# Tuning a nanobody against a phage immunity protein

The target is a phage immunity protein from Gammaproteobacteria, possibly just one domain of it. The site is a largely helical surface with adjoining loops, and the binder is a nanobody of 112 residues. All structures and binding effects here are model predictions, not experimental findings.

Target sequence: MLFKKRLKAIIREEGMSQKVFAEEIDVSLGAVEQYLSGKRIPAGDVIMKIVSHEQFKKYTMWLLTGDVEEDSDQVSPKPSTQEKCGLVSDDSEKEA

Starting nanobody: EVQLVESGGGLVQAGGSLRLSCVASGITSKSKLLAWYRQPPGNERDWVATIIGPYRIEADSVKGRFTVSRDNAKNTLYLQMNSLEPEDTATYYCWDEDNQIWGQGTLVTVSS

The two are predicted to dock like this:
Amino acid sequence: MLFKKRLKAIIREEGMSQKVFAEEIDVSLGAVEQYLSGKRIPAGDVIMKIVSHEQFKKYTMWLLTGDVEEDSDQVSPKPSTQEKCGLVSDDSEKEA
Amino acid sequence: EVQLVESGGGLVQAGGSLRLSCVASGITSKSKLLAWYRQPPGNERDWVATIIGPYRIEADSVKGRFTVSRDNAKNTLYLQMNSLEPEDTATYYCWDEDNQIWGQGTLVTVSS
């Protein structure tokens, strides 16, 4: 459900086009377009290419679970980047 | 120094089951990503399954038949292989992403 939005946020946070991202993980641009539109969920081999990539592996736990443990070397994209990618539901609570 | 040792391979008839083990020795305390790969005779090495914390993923070709699991107390990664087919014949390797090391491999032969 949220995977495509999280993937989009990672690509945006790294400042890449979808074409450059596809080249970095050695998949076709068409495949990346399908993942980001939600028409297709990446097979495990594509997930492996992302989570083993030196530039993207820091996002692995957030991409897969939505959470980042405090004592890990894992990160998430900035909140502003996440909002631009549609990840706003639980973090947009209205407080005075 | 970290070493990975696979075991449990052998000859099995189609439809059978095998359980592979990969025992880590040395310091392995922060390995987040452990995987199984296989190399069929005369072919490229293919990804089979991965465990990342509580999360696991399998290649489409083995989904529903193979299950990856981990016993942290024994520092052991497992691959339960059910409904084996001749196409599953390969040398199976375990991989530790954090330490960037391969095991020596264990041969699985599935006869028809």

Residues are numbered sequentially along each chain, without an antibody numbering scheme. Each mutant is built from and compared with the reference, the best design so far.

## 1. Positions 52 and 55

With histidine in place of Ile52 and isoleucine in place of Tyr55, predicted binding gets worse. Both original CDR2 residues rest against the target's Leu64, and Ile52 also meets its Thr60. The mutant cannot be placed reliably, so neither mutation can be singled out.

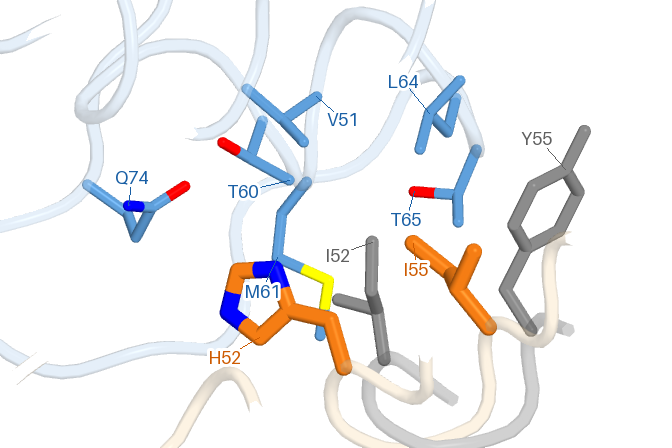
Histidine for Ile52 and isoleucine for Tyr55 near the target's Thr60 and Leu64, with old side chains gray, new ones orange and target residues blue. Each close-up shows one of several predicted models, with close polar atoms joined by dashes; the text follows the consensus of the predictions, so the two can differ.

## 2. Position 32

When you put arginine in place of Lys32, predicted affinity rises. Lysine in this CDR1 position forms a salt bridge with the target's Asp73. Arginine keeps it and adds contact with the target's Met61 and Gln74, probably because its broad, flat tip offers more surface. This mutant becomes the reference.

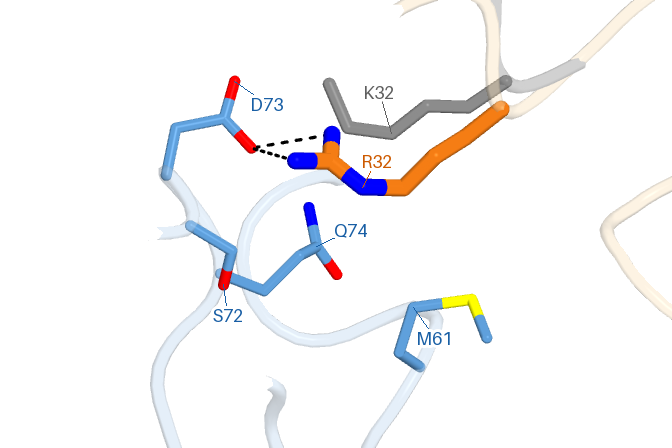
Arginine for Lys32 beside the target's Met61, Asp73 and Gln74.

## 3. Position 55

Flag on glycine in place of Tyr55: a large predicted affinity loss. In the reference, tyrosine lies against the target's Leu64 and Thr65 and hydrogen-bonds to the Leu64 backbone. Glycine removes that side chain and may loosen the loop, which could explain why no dependable pose emerges.

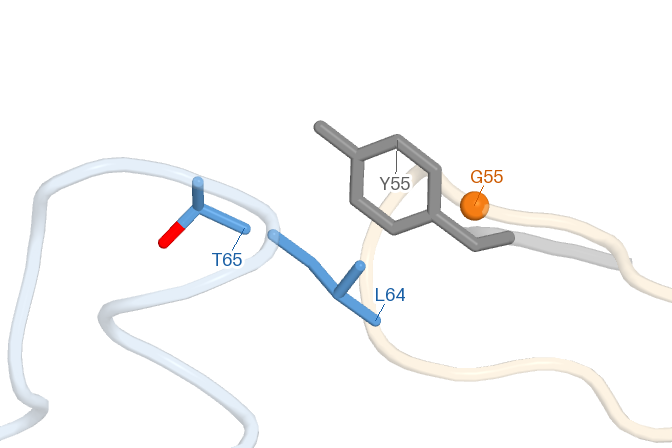
Glycine for Tyr55 beside the target's Leu64 and Thr65.

## 4. Positions 33 and 57

The mutant with glutamate in place of Leu33 and methionine in place of Ile57 is predicted to be much the weaker binder. Leu33 grazes the target's Met48 and Val51, while Ile57 sits against its Ile47 and Met48. A charge beside this greasy patch is plausibly costly, but the mutant's pose is uncertain and methionine may contribute.

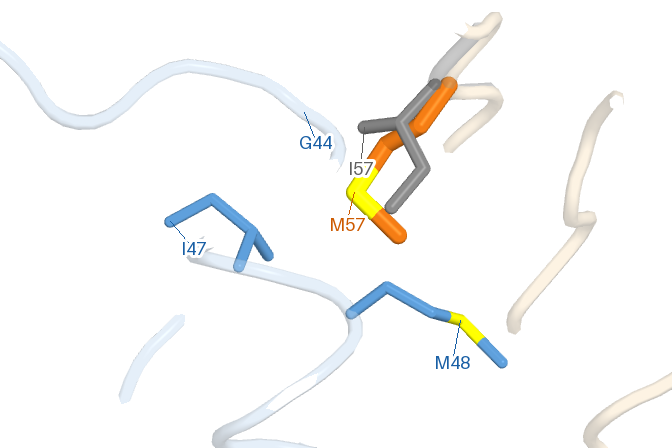
Methionine for Ile57 near the target's Gly44, Ile47 and Met48, with the mutant laid onto the earlier pose.

## 5. Positions 32 and 57

For this binder, histidine in place of Arg32 with glutamate in place of Ile57 hinders predicted binding. Histidine loses the bridge to the target's Asp73 and finds no lasting partner. Glutamate leaves the target's Ile47 and Met48, only brushing Gly44. The binder shifts, gaining a hydrogen bond from its Ser29 to the target's Glu69 but losing its Tyr55 hydrogen bond and Glu97 salt bridge.

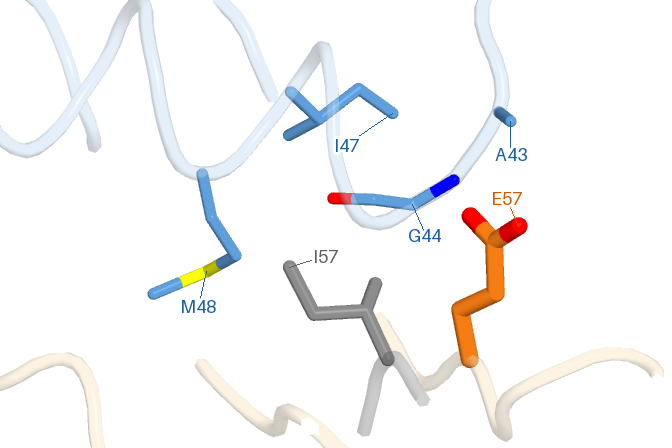
Glutamate for Ile57 near the target's Gly44, Ile47 and Met48.

## 6. Positions 55 and 58

When it comes to phenylalanine in place of Tyr55 and tyrosine in place of Glu58, modelled binding gets better. Phenylalanine gives up the backbone hydrogen bond but stays against the target's Leu64 and Thr65, suggesting that the ring matters more than the hydroxyl. Position 58 skims the target's Gly44 before and after, so the contacts leave the gain unexplained. Both mutations enter the reference.

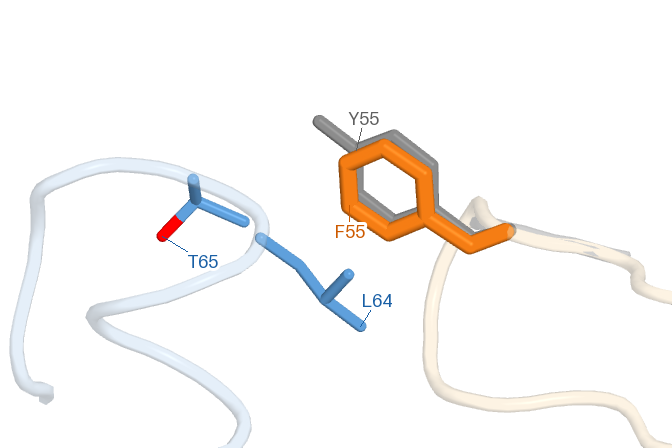
Phenylalanine for Tyr55 beside the target's Leu64 and Thr65.

## 7. Positions 32 and 52

Put glutamate in place of Arg32 and leucine in place of Ile52, and predicted affinity falls sharply. Glutamate brings a negative charge to the position that pairs with the target's Asp73, and leucine changes the branching next to its Thr60 and Leu64. Repulsion is a reasonable suspect, though there is no trustworthy pose to check.

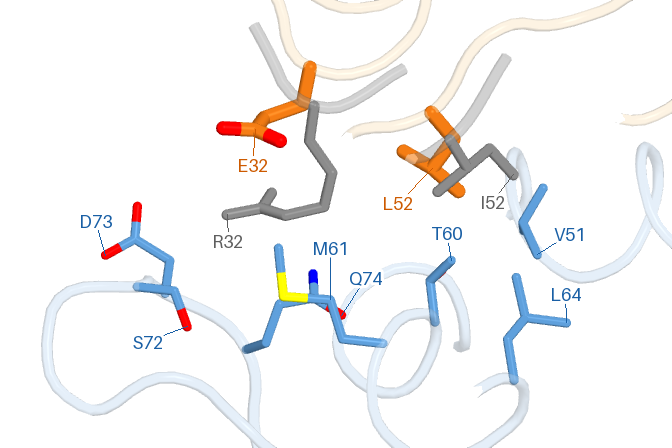
Glutamate for Arg32 and leucine for Ile52 near the target's Thr60, Leu64 and Asp73.

## 8. Positions 32 and 97

Flag on tyrosine in place of Arg32 and isoleucine in place of Glu97: a large computed affinity loss. Tyrosine retains the target's Met61 but loses Asp73 and Gln74. In CDR3, isoleucine trades a salt bridge with the target's Lys57 for glancing contacts with its Met48, Val51 and Lys57. The pose moves, and the hydrophobic contacts apparently cannot replace the charge pairs.

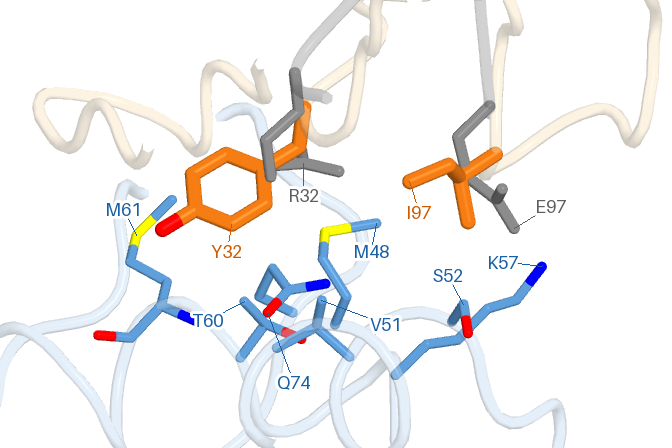
Tyrosine for Arg32 and isoleucine for Glu97 near the target's Val51, Lys57 and Met61.

## 9. Positions 33 and 97

The mutant carrying histidine in place of Leu33 and lysine in place of Glu97 is expected to bind far more weakly. Histidine puts a polar ring where leucine meets the target's Val51. Lysine removes an acid near the target's Glu54 but forfeits the pairing with its Lys57. With no credible pose, the cause stays open.

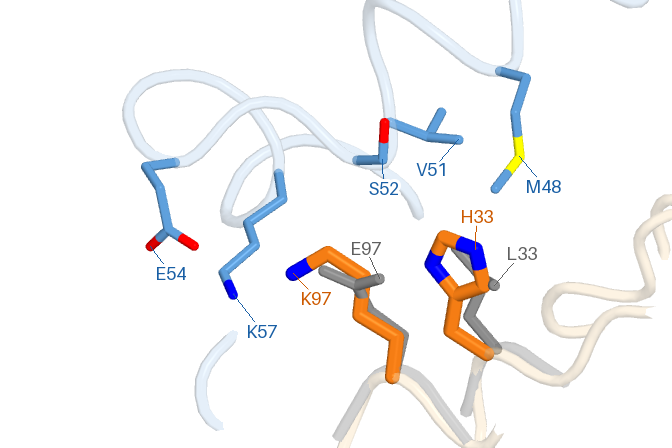
Histidine for Leu33 and lysine for Glu97 near the target's Val51, Glu54 and Lys57, with the mutant laid onto the earlier pose.

## 10. Positions 33 and 57

Alanine in place of Leu33 with leucine in place of Ile57 greatly hinders modelled binding. Alanine no longer reaches the target's Val51, and the new leucine contacts its Gly44 and Ile47 but not Met48. Both mutations keep nonpolar side chains, so size and shape seem to matter here too.

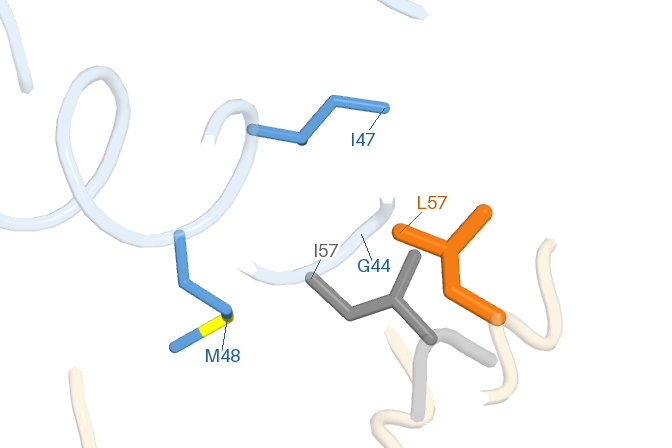
Leucine for Ile57 beside the target's Gly44, Ile47 and Met48.

## 11. Positions 52 and 58

With valine in place of Ile52 and tryptophan in place of Tyr58, predicted binding gets worse. The shorter valine keeps the target's Leu64 but exchanges Thr60 for Met61. Tryptophan makes only faint contact with the target's Gly44 and Asp45, so its bulk appears to buy little. Either mutation could be responsible.

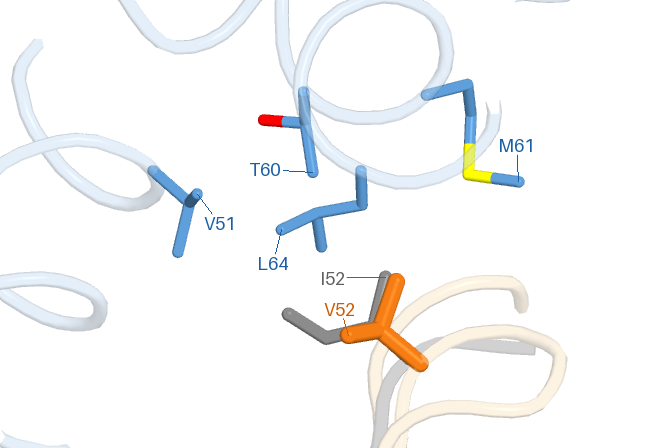
Valine for Ile52 near the target's Thr60, Met61 and Leu64.

## 12. Positions 57 and 97

When you put phenylalanine in place of Ile57 and arginine in place of Glu97, computed affinity rises. The ring gives up the target's Met48 but spans its Gly44, Ile47 and Leu64. Arginine drops both the bridge to the target's Lys57 and the like-charge approach to Glu54, and instead hydrogen-bonds to its Thr60 and Val51 backbone.

Lysine at 97 was part of a poorer mutant, so arginine's reach and hydrogen bonding may matter more than charge alone. Neither mutation is tested separately, and both enter the reference.

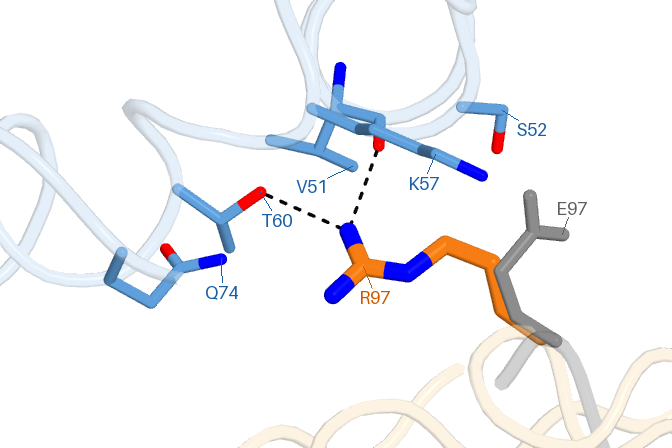
Arginine for Glu97 near the target's Val51, Lys57 and Thr60.

## 13. Positions 54 and 98

Flag on arginine in place of Pro54 and lysine in place of Asp98: a steep predicted affinity loss. Position 54 has no settled target contact either way, though proline may brace CDR2. Asp98 sits near the target's like-charged Asp73, while lysine meets its Asp71. However, the binder shifts and its Arg32 loses the target's Asp73 and Gln74, which probably outweighs any relief from repulsion.

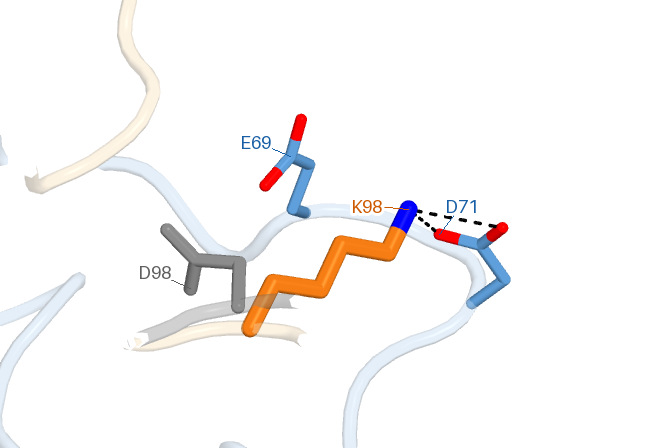
Lysine for Asp98 near the target's Glu69 and Asp71, with the old binder laid onto the new pose.

## 14. Position 32

The mutant with phenylalanine in place of Arg32 is the weaker binder in the model. The ring lies against the target's Thr60, Met61 and Gln74 but cannot pair with Asp73, and the binder's Leu33 loses the target's Met48. This lone mutation suggests that the salt bridge is worth more than added nonpolar contact.

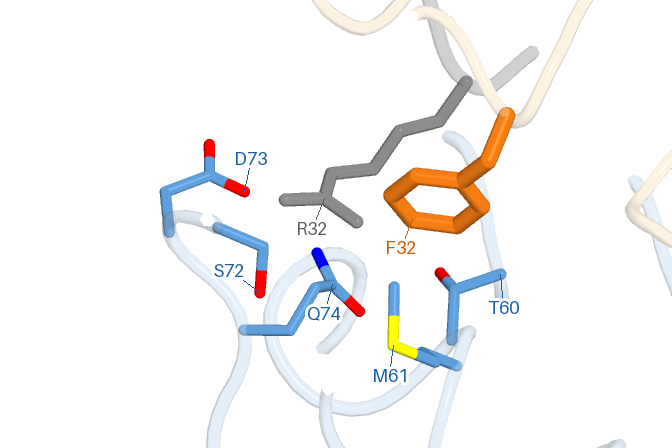
Phenylalanine for Arg32 near the target's Thr60, Met61, Asp73 and Gln74.

## 15. Positions 32 and 34

For this binder, phenylalanine in place of Arg32 with methionine in place of Leu34 strongly hinders predicted binding. The bridge to the target's Asp73 disappears, and the ring meets only its Met61. Position 34 never steadily touches the target, so the drop beyond phenylalanine alone may reflect altered support for CDR1.

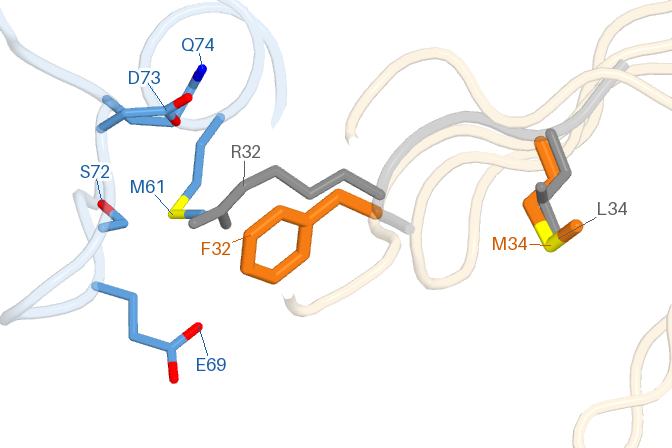
Phenylalanine for Arg32 and methionine for Leu34, with the target's Met61, Asp73 and Gln74.

## 16. Positions 32 and 53

As for phenylalanine in place of Arg32 and leucine in place of Gly53, computed binding gets much worse. Again the ring meets only the target's Met61. Position 53 makes no sustained contact, yet the binder's Ile52 loses the target's Thr60 and its Phe55 loses Thr65. Glycine may permit a loop shape that leucine resists.

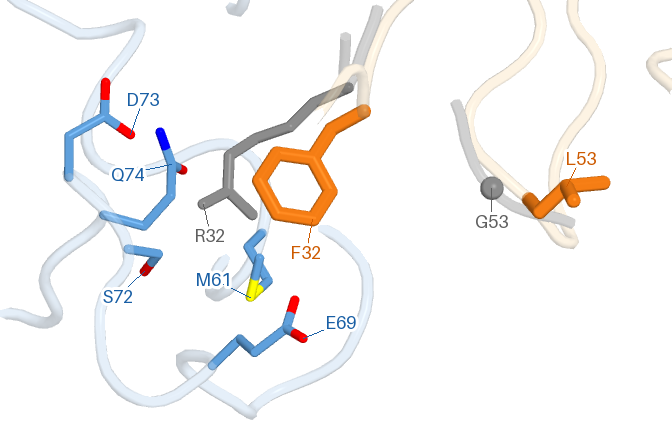
Phenylalanine for Arg32 and leucine for Gly53, with the target's Met61, Asp73 and Gln74.

## 17. Positions 32 and 98

Put phenylalanine in place of Arg32 and lysine in place of Asp98, and expected affinity falls a long way. The ring settles on the target's Thr60, Met61 and Thr65, while lysine finds no stable partner, leaving the target's Asp73 without a salt bridge. The binder's Leu33, Ile52 and Phe55 also lose contacts. Removing the like charge at 98 brings no rescue.

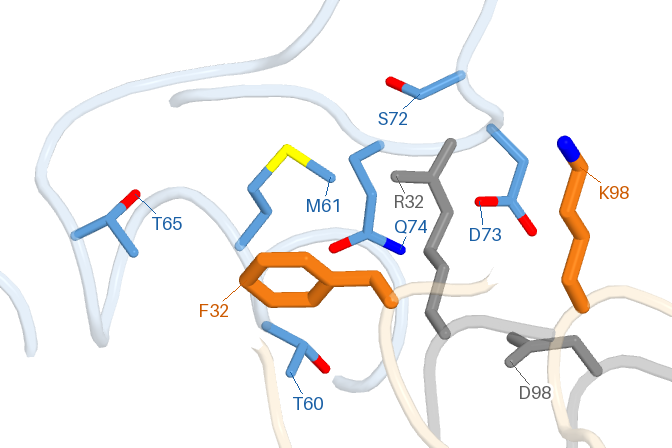
Phenylalanine for Arg32 and lysine for Asp98, with the target's Thr60, Met61, Thr65 and Asp73.

## What this target wants

The best design is mutant 12, carrying Arg32, Phe55, Phe57, Tyr58 and Arg97. It is predicted to bind far better than the starting nanobody, with a confidently modelled interface.

Final nanobody: EVQLVESGGGLVQAGGSLRLSCVASGITSKSRLLAWYRQPPGNERDWVATIIGPFRFYADSVKGRFTVSRDNAKNTLYLQMNSLEPEDTATYYCWDRDNQIWGQGTLVTVSS

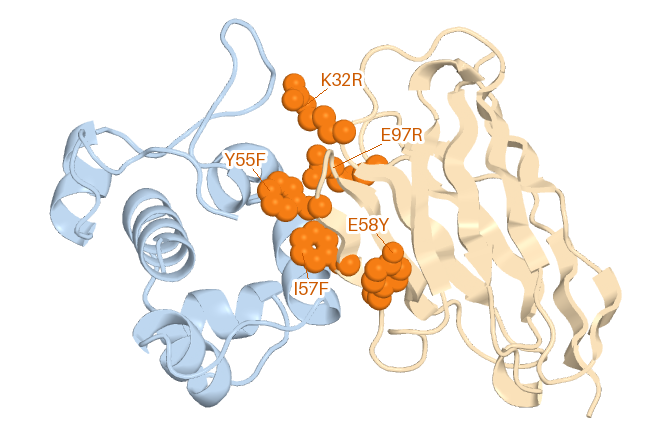
The final complex, with the target pale blue, the binder pale orange and side chains that differ from the start as orange spheres.

The predictions favor a hydrophobic core over the target's helices. The binder's Leu33 covers Met48 and Val51, its Ile52 covers Thr60 and Leu64, and its aromatic rings at 55 and 57 converge on Leu64. The binder's Trp47 and Thr50, never varied, also rest on the target's Met48.

Around that core, they favor arginine at 32 to pair with the target's Asp73, and arginine at 97 to hydrogen-bond with its Thr60 and Val51 backbone. Support for Phe55, Phe57, Tyr58 and Arg97 comes only from paired mutations.

They disfavor losing the positive charge at 32, removing the ring at 55, and placing small or polar residues in the core. Mutants that alter the binder's Leu34, Gly53, Pro54 or Asp98 also fare poorly, although always alongside another mutation. Even an apparently awkward residue such as Asp98 is best judged by what its replacement does to the whole modelled interface.